Researcher: The target is meromycolate extension acyl carrier protein from Alphaproteobacteria: MTREAIFNDLNEIFADVLDLGDLSLTEATIADDVEEWDSLSHIRLVVSIEQHYGFKFTTAEIEALKSVGDLVDCIQKKTG

The starting binder is a nanobody, numbered sequentially along its chain: EVQLVESGGGLVQAGGSLRLSCVASGITLEDGILAWYRQPPGNERDWVATIYREYPIYADSVKGRFTVSRDNAKNTLYLQMNSLEPEDTATYYCWDDNHKIWGQGTLVTVSS

This is the structural model for those sequences.
């Protein structure tokens, strides 16, 4: 999948899980940039992404995710 | 009958430990999102800890003191609470996010 398509998917997933309006994520967005993105919602985001794309993150991948760019990189690898 | 039943609460002095259990019946806990919440007297229900598969996360206020775990063979979610403080006094509830079910709660009282 293209990075643009994945970003569009993630904007919808993040908005839904975090109960926010429209969201414009960037490669550099991290949890500290989004107040609603905390440890609990991080797990809910992971599960929602897994369900959307039909794959499972490993524990190592979950721990390594620091930015939205990292998420997109991982999704490209696992869908590609 | 589908239910979650917490146990293991009680009165404990500050610095002490308790282990809470949440036993499911009528459903299987599986590898879904399971959580502990607590409601201090006169306050709203606060998140304490979550476990997804083997990946636990904790509220900052309990990190390093509490450990969440699950035993799928016994259909049970656990919360090990160490170094308890009076501020940990609350009714503790388990939550199964997959089935959207709360337990009945178990009272933990931490005295100084």
């Amino acid at each position: 999948m293209t990075r643009e398509a994945i970003f569009n998917d993630l904007n919808e997933i993040f908005a839904d899980v975090l109960d926010l309006g429209d969201l414009s994520l960037t490669e550099a967005t991290i949890a500290d940039d989004v107040e609603e993105w905390d440890s609990l919602s991080h797990i809910r985001l992971v599960v929602s992404i897994e369900q959307h794309y039909g794959f499972k993150f490993t524990t190592a991948e979950i721990e390594a995710l620091k930015s939205v760019g990292d998420l997109v990189d991982c999704i490209q690898k696992k869908t590609g | 009958e589908v239910q979650l039943v917490e146990s293991g609460g009680g009165l404990v002095q500050a610095g002490g430990s308790l282990r809470l259990s949440c036993v499911a019946s009528g459903i299987t806990l599986e590898d879904g999102i399971l959580a502990w919440y607590r409601q201090p007297p006169g306050n709203e229900r606060d998140w304490v800890a979550t476990i997804y598969r083997e990946y636990p996360i904790y509220a900052d206020s309990v990190k390093g003191r509490f450990t969440v775990s699950r035993d799928n063979a016994k259909n049970t979610l656990y919360l090990q609470m160490n170094s308890l403080e009076p501020e940990d006094t609350a009714t503790y509830y388990c939550w199964d996010d997959n089935h959207k079910i709360w337990g009945q709660g178990t009272l933990v009282t931490v005295s100084s």

Modeller: All structures and effects of sequence changes here are inferred from computed predictions, not measured.

Researcher: Do the binder substitutions D31G and I57A make it a weaker binder?

Modeller: No, predicted binding is about the same, so the starting design remains the baseline. Binder I57 rests against target S39, L40 and I43, whereas alanine only grazes S39, suggesting that this packing is dispensable. Binder position 31 has no stable contact either way.

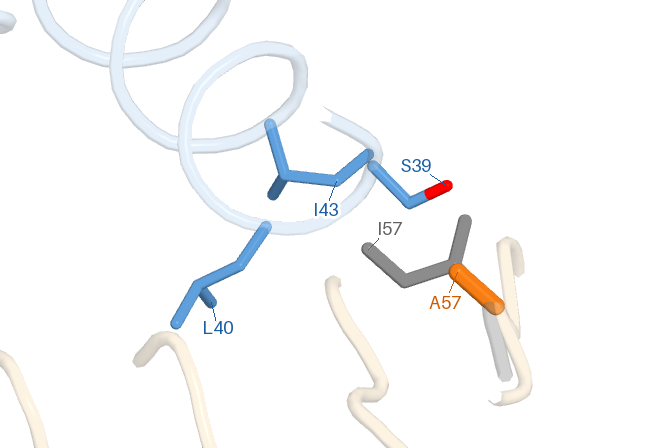
Binder I57A is shown near target S39, L40 and I43, with the old side chain gray, the new one orange and target residues blue. Here and below, any dashes link polar atoms that lie close in one sampled model; the text counts only contacts that most of the models share.

Researcher: Up, down or flat: how do R53F and Y55L affect binding?

Modeller: Down, by prediction, and neither is kept. Binder R53 hydrogen-bonds to the backbone of target F57, while binder Y55 lies against target I43, I62 and E63. The variant cannot be placed reliably. Phenylalanine's side chain cannot donate that bond and leucine lacks tyrosine's broad ring, so either could be responsible.

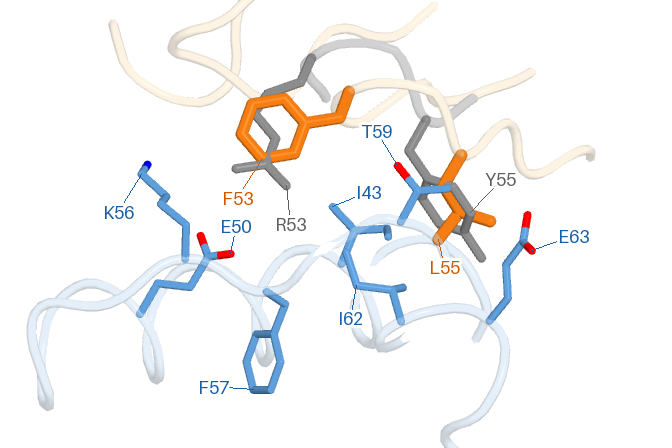
Binder R53F and Y55L are shown with target I43, K56, F57, I62 and E63.

Researcher: Do I33K and Y52T improve complementarity at the interface?

Modeller: No, modelled binding worsens, and the baseline stands. Binder I33 and Y52 both cover target I43 and V47, and the tyrosine hydrogen-bonds to target E50. The new contacts are uncertain, but putting a charge beside that hydrophobic patch while shrinking its aromatic cover is plausibly costly.

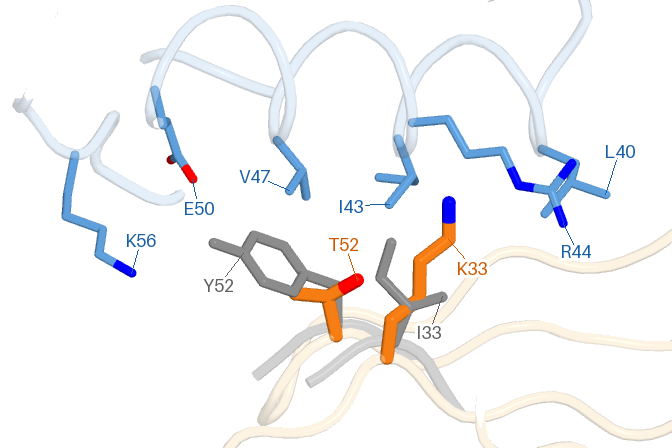
Binder I33K and Y52T are overlaid on the baseline pose beside target I43, V47 and E50.

Researcher: Are T50I and E54D likely to hurt the interaction?

Modeller: No, they are predicted to help greatly, and both enter the baseline. Binder T50 only brushes target L40, whereas isoleucine packs against it, matching one hydrophobic side chain with another. Binder E54 has no steady partner, but the shorter aspartate hydrogen-bonds to target T59. This round cannot divide the credit.

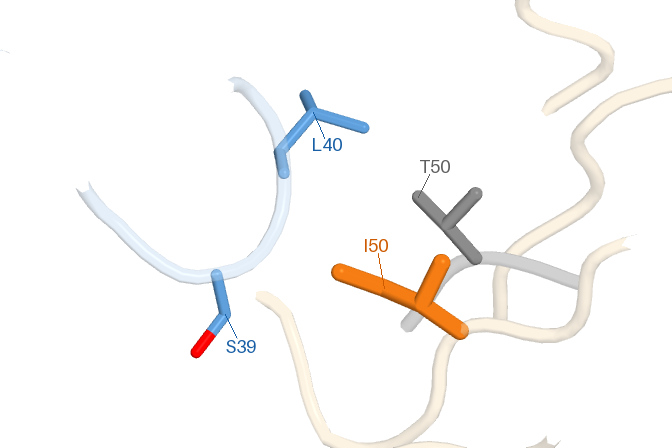
Binder T50I is shown beside target S39 and L40.

Researcher: Do G32S, Y52L and I57V strengthen binding?

Modeller: Yes, predicted binding strengthens, and all three carry forward. Binder L52 keeps target I43 and V47 covered but gives up tyrosine's contacts with target I62 and E50, including the hydrogen bond. Binder V57 skims target S39 and I43, where isoleucine packs on I43, and binder position 32 still has no steady contact. Binder R53 now lies against target K56 despite their like charges. These contacts do not clearly explain the gain.

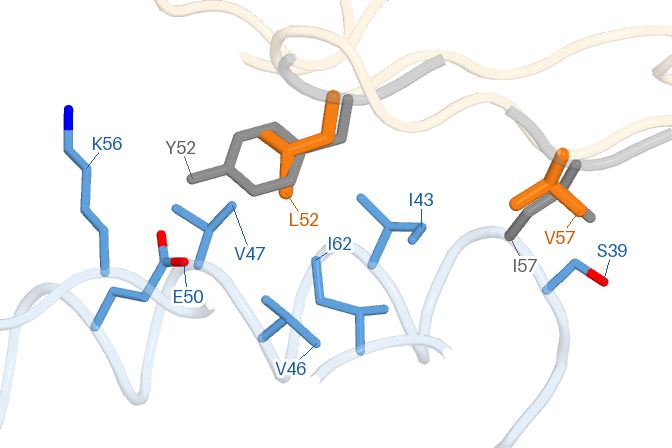
Binder Y52L and I57V are shown with target S39, I43, V47, E50 and I62.

Researcher: Does the variant with I33E, I50E and D97N enhance binding?

Modeller: No, it sharply reduces computed binding and is dropped. In the baseline, binder I33 meets target I43, R44 and V47, binder I50 meets target S39 and L40, and binder D97 forms a salt bridge with target R44. No dependable arrangement emerges for the variant. Burying carboxylates against hydrophobic residues is probably unfavorable, and asparagine lacks the charge for the bridge.

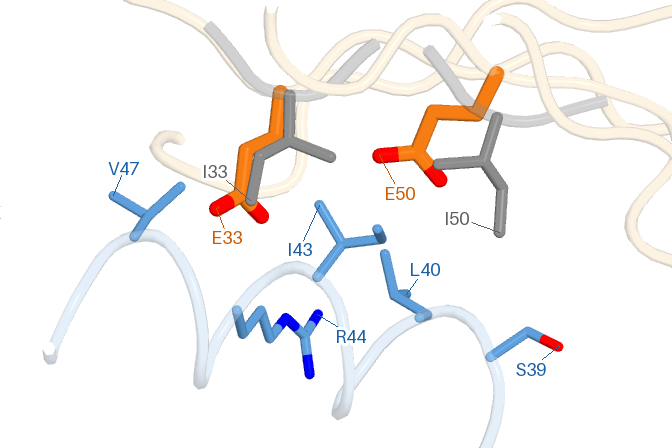
Binder I33E and I50E are overlaid on the baseline pose near target L40, I43, R44 and V47.

Researcher: Do I33L and Y55F weaken the binder's hold?

Modeller: Yes, it is predicted to be weaker, so neither stays. Binder L33 keeps target I43 but loses R44 and V47, and binder F55, lacking the hydroxyl, loses target T59. The salt bridge from binder D97 to target R44 also disappears. Gains elsewhere, including a bridge from binder D31 to target K56, apparently do not compensate.

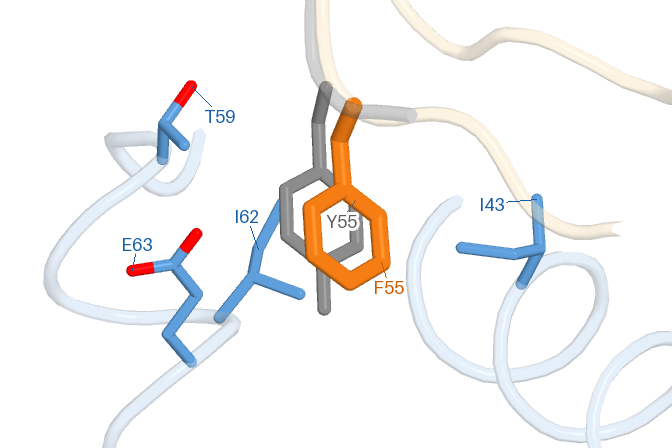
Binder Y55F is shown among target I43, T59, I62 and E63.

Researcher: Up, down or flat for I50T, L52Y and P56E?

Modeller: Far down in the prediction, leaving the baseline unchanged. Binder T50 touches target L40 and I43 instead of S39 and L40, binder Y52 regains its hydrogen bond to target E50, and binder position 56 has no steady partner either way. The contacts alone do not explain the drop, though two of these substitutions undo changes from favorable rounds. An extra hydrogen bond need not mean a better design.

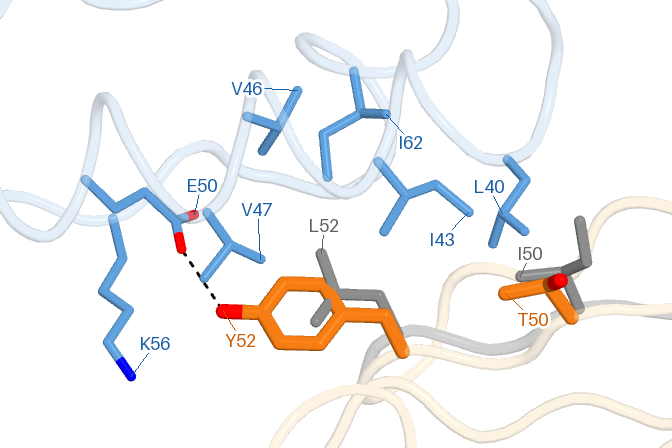
Binder I50T and L52Y are shown with target L40, I43, V47 and E50.

Researcher: Do Y55N and D97E improve the fit to the target?

Modeller: No, modelled binding worsens greatly, and both are discarded. Binder Y55 spans target I43, T59, I62 and E63, while the small, polar asparagine reaches only I62. Binder E97 preserves the salt bridge with target R44 but not aspartate's packing against it. Losing the ring is a likely cause, although the longer acid may contribute.

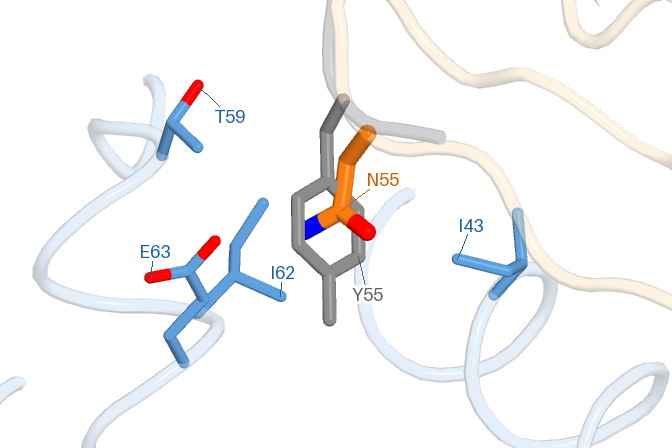
Binder Y55N is shown beside target I43, T59, I62 and E63.

Researcher: Are I33G and Y55F likely to harm the interaction?

Modeller: Yes, severe harm is predicted, so the baseline holds. The variant's position on the target is unresolved. Glycine removes the binder side chain that covers target I43, R44 and V47, and phenylalanine removes the hydroxyl from the ring beside target T59. Y55F does less badly when paired with I33L, which suggests that bulk at binder position 33 matters.

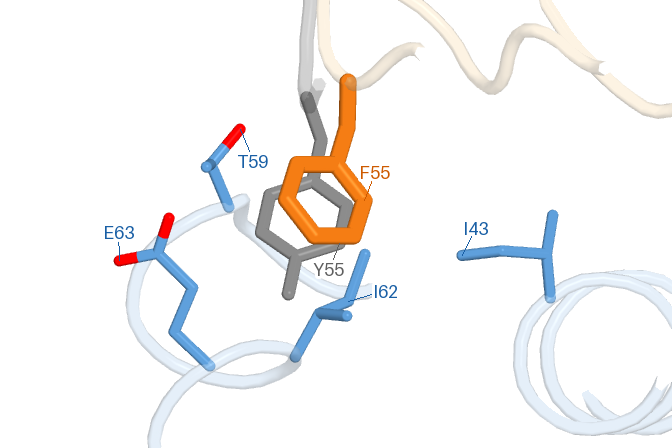
Binder Y55F is shown with target I43, T59, I62 and E63.

Researcher: Do P56K and H99K strengthen binding?

Modeller: Yes, computed binding strengthens, and both join the baseline. Neither binder position contacts the target steadily, before or after. Elsewhere, binder D31 gains a salt bridge with target K56, and binder I50 trades target S39 for I43. The benefit may be indirect, through loop shape or overall charge, but the contacts do not settle it.

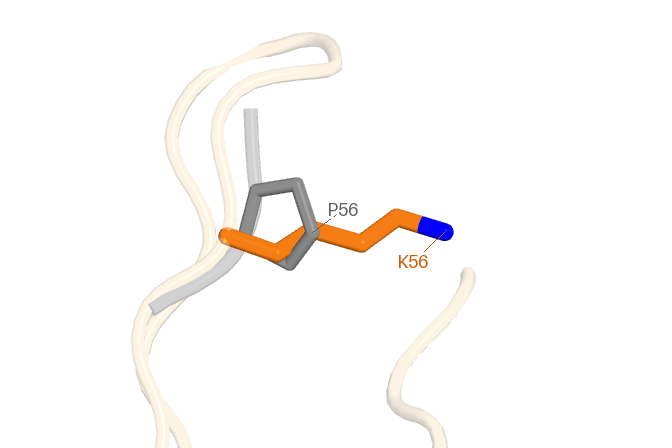
Binder P56K is shown with no target residue close enough to draw.

Researcher: Do D54I and Y55G make this a weaker binder?

Modeller: Yes, much weaker by prediction, and neither is retained. Binder D54 only grazes target T59 in this baseline, but binder Y55 covers target I43, T59, I62 and E63. The variant has no trustworthy placement. Glycine would leave that surface uncovered and might loosen the loop, though the isoleucine's effect cannot be separated.

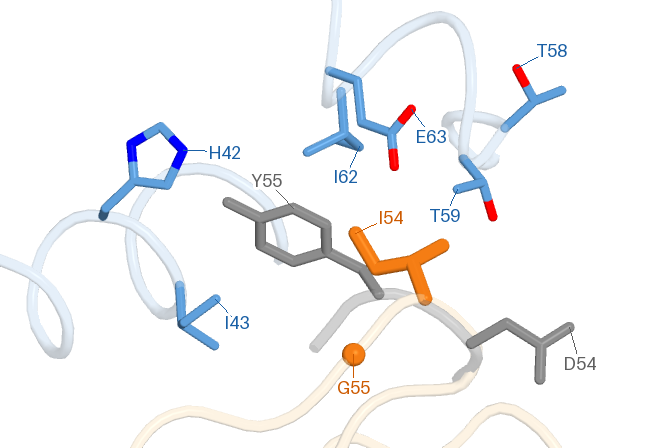
Binder D54I and Y55G are shown near target I43, T59, I62 and E63.

Researcher: Do D31S and I50L improve complementarity?

Modeller: No, modelled binding worsens markedly, and both are dropped. Binder S31 loses the salt bridge to target K56, and binder R53 stops packing against that lysine. Binder L50 meets target L40 and I43 just as isoleucine does. The lost bridge is a plausible cause, but leucine's different branching could also matter.

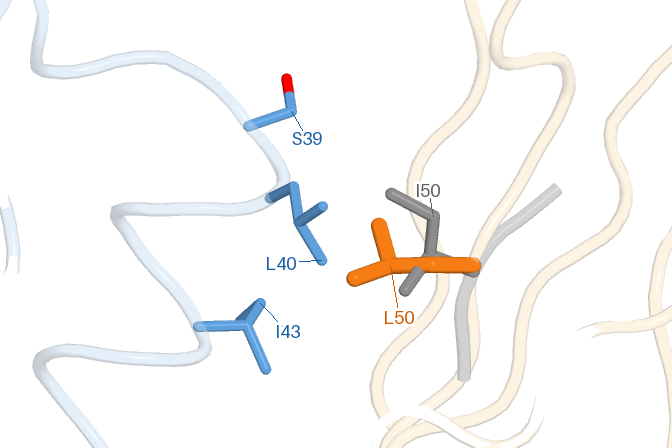
Binder I50L is shown beside target S39, L40 and I43.

Researcher: Is binding up, down or flat with R53K and D54N?

Modeller: Predicted binding is steeply down, so the baseline stays. Binder K53 keeps arginine's salt bridge to target E50 but loses its packing on target K56 and its hydrogen bond to the target F57 backbone. Binder N54 brushes target T59 as aspartate does, while binder Y55 loses that residue. Charge alone seems insufficient: arginine's flat, branched end can engage several partners in a way lysine's amine cannot.

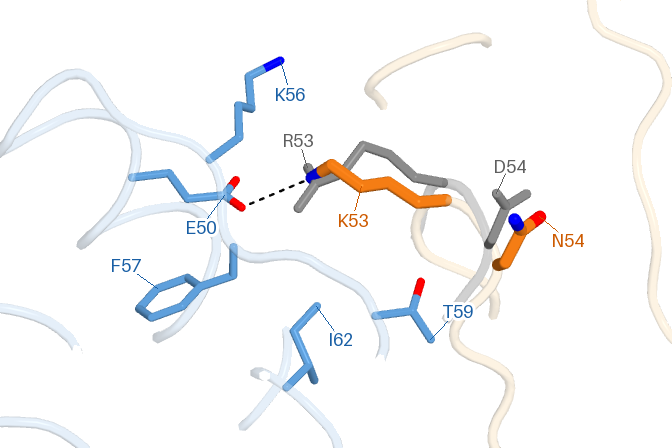
Binder R53K and D54N are shown with target E50, K56, F57 and T59.

Researcher: Are D31G and I50T likely to hurt?

Modeller: Yes, a large loss is predicted, and neither carries forward. Binder G31 cannot bridge to target K56, and binder T50 keeps target I43 but loses L40. D31G appears harmless in the first round, where there is no bridge to lose, so its cost may depend on the surrounding design.

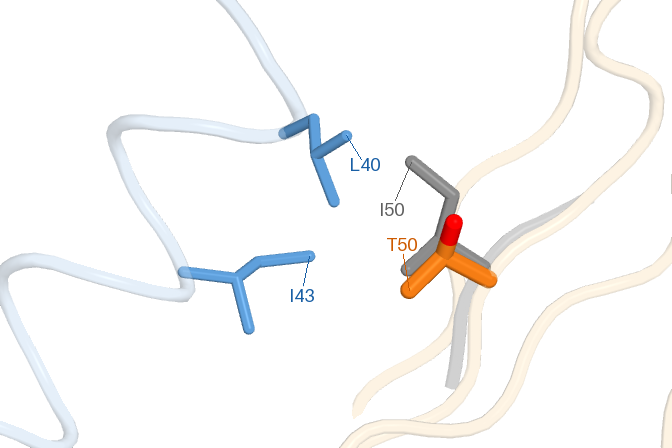
Binder I50T is shown beside target L40 and I43.

Researcher: Do I33L and D54Y strengthen binding?

Modeller: No, expected binding gets weaker, and the baseline remains. Binder L33 still meets target I43, R44 and V47, and binder Y54, like aspartate, only skims target T59. Binder V57 even gains packing on target I43, so the contacts leave this decline unexplained.

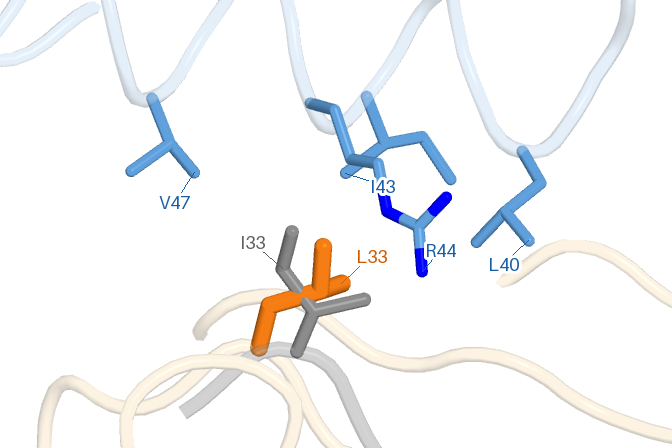
Binder I33L is shown with target L40, I43, R44 and V47.

Researcher: Does the variant with I33F, I50S and Y55F enhance binding?

Modeller: No, it greatly reduces predicted binding and is set aside. Binder F33 keeps isoleucine's partners, but binder S50 loses target I43 and scarcely reaches L40. Binder F55 loses target T59, and binder D97 loses its salt bridge to target R44. Thinner hydrophobic packing and the missing bridge may both contribute.

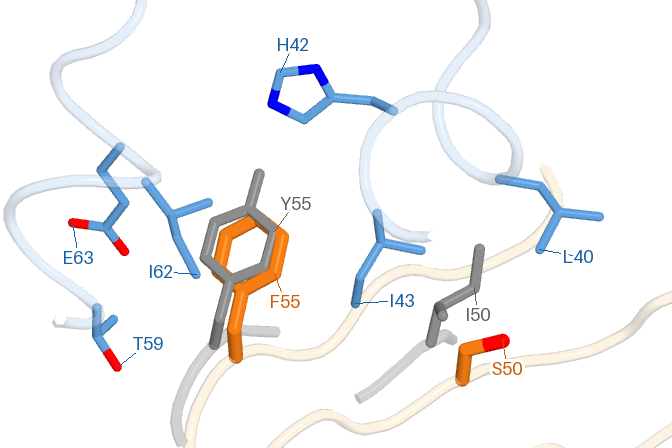
Binder I50S and Y55F are shown near target L40, I43, T59, I62 and E63.

Researcher: Which design is best overall?

Modeller: The one carrying G32S, T50I, Y52L, E54D, P56K, I57V and H99K has a confidently modelled interface and is predicted to bind far better than the start: EVQLVESGGGLVQAGGSLRLSCVASGITLEDSILAWYRQPPGNERDWVAIILRDYKVYADSVKGRFTVSRDNAKNTLYLQMNSLEPEDTATYYCWDDNKKIWGQGTLVTVSS

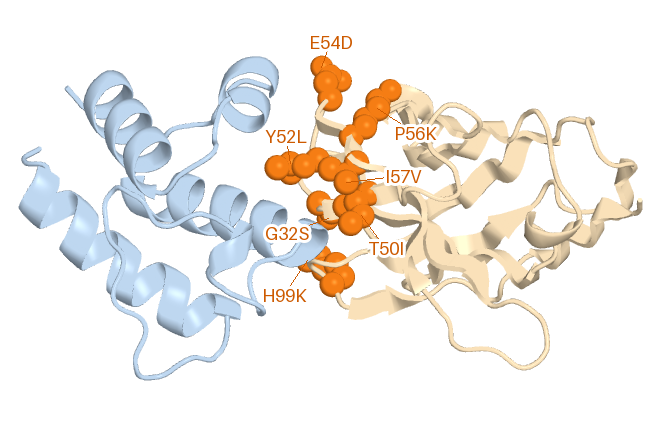
The whole final complex is shown with the target pale blue, the binder pale orange and side chains that differ from the start as orange spheres.

Researcher: What does this target want from a binder?

Modeller: The predictions favor aliphatic cover for the target's helical L40, I43 and V47, supplied by binder I33, I50 and L52, and a tyrosine at binder position 55 spanning target I43, T59, I62 and E63. Around that core, they favor arginine at binder position 53 for target E50 and the F57 backbone, and aspartates at binder positions 31 and 97 for target K56 and R44 respectively. Lysines at binder positions 56 and 99 are favored as a pair, without steady contacts of their own.

They disfavor variants that put charges or small side chains into the hydrophobic core, strip the ring from binder Y55 or break the salt bridges. Even conservative binder substitutions such as I33L, I50L, R53K and Y55F appear only in variants with weaker predicted binding. Every round combines substitutions, so each single-position preference remains an inference.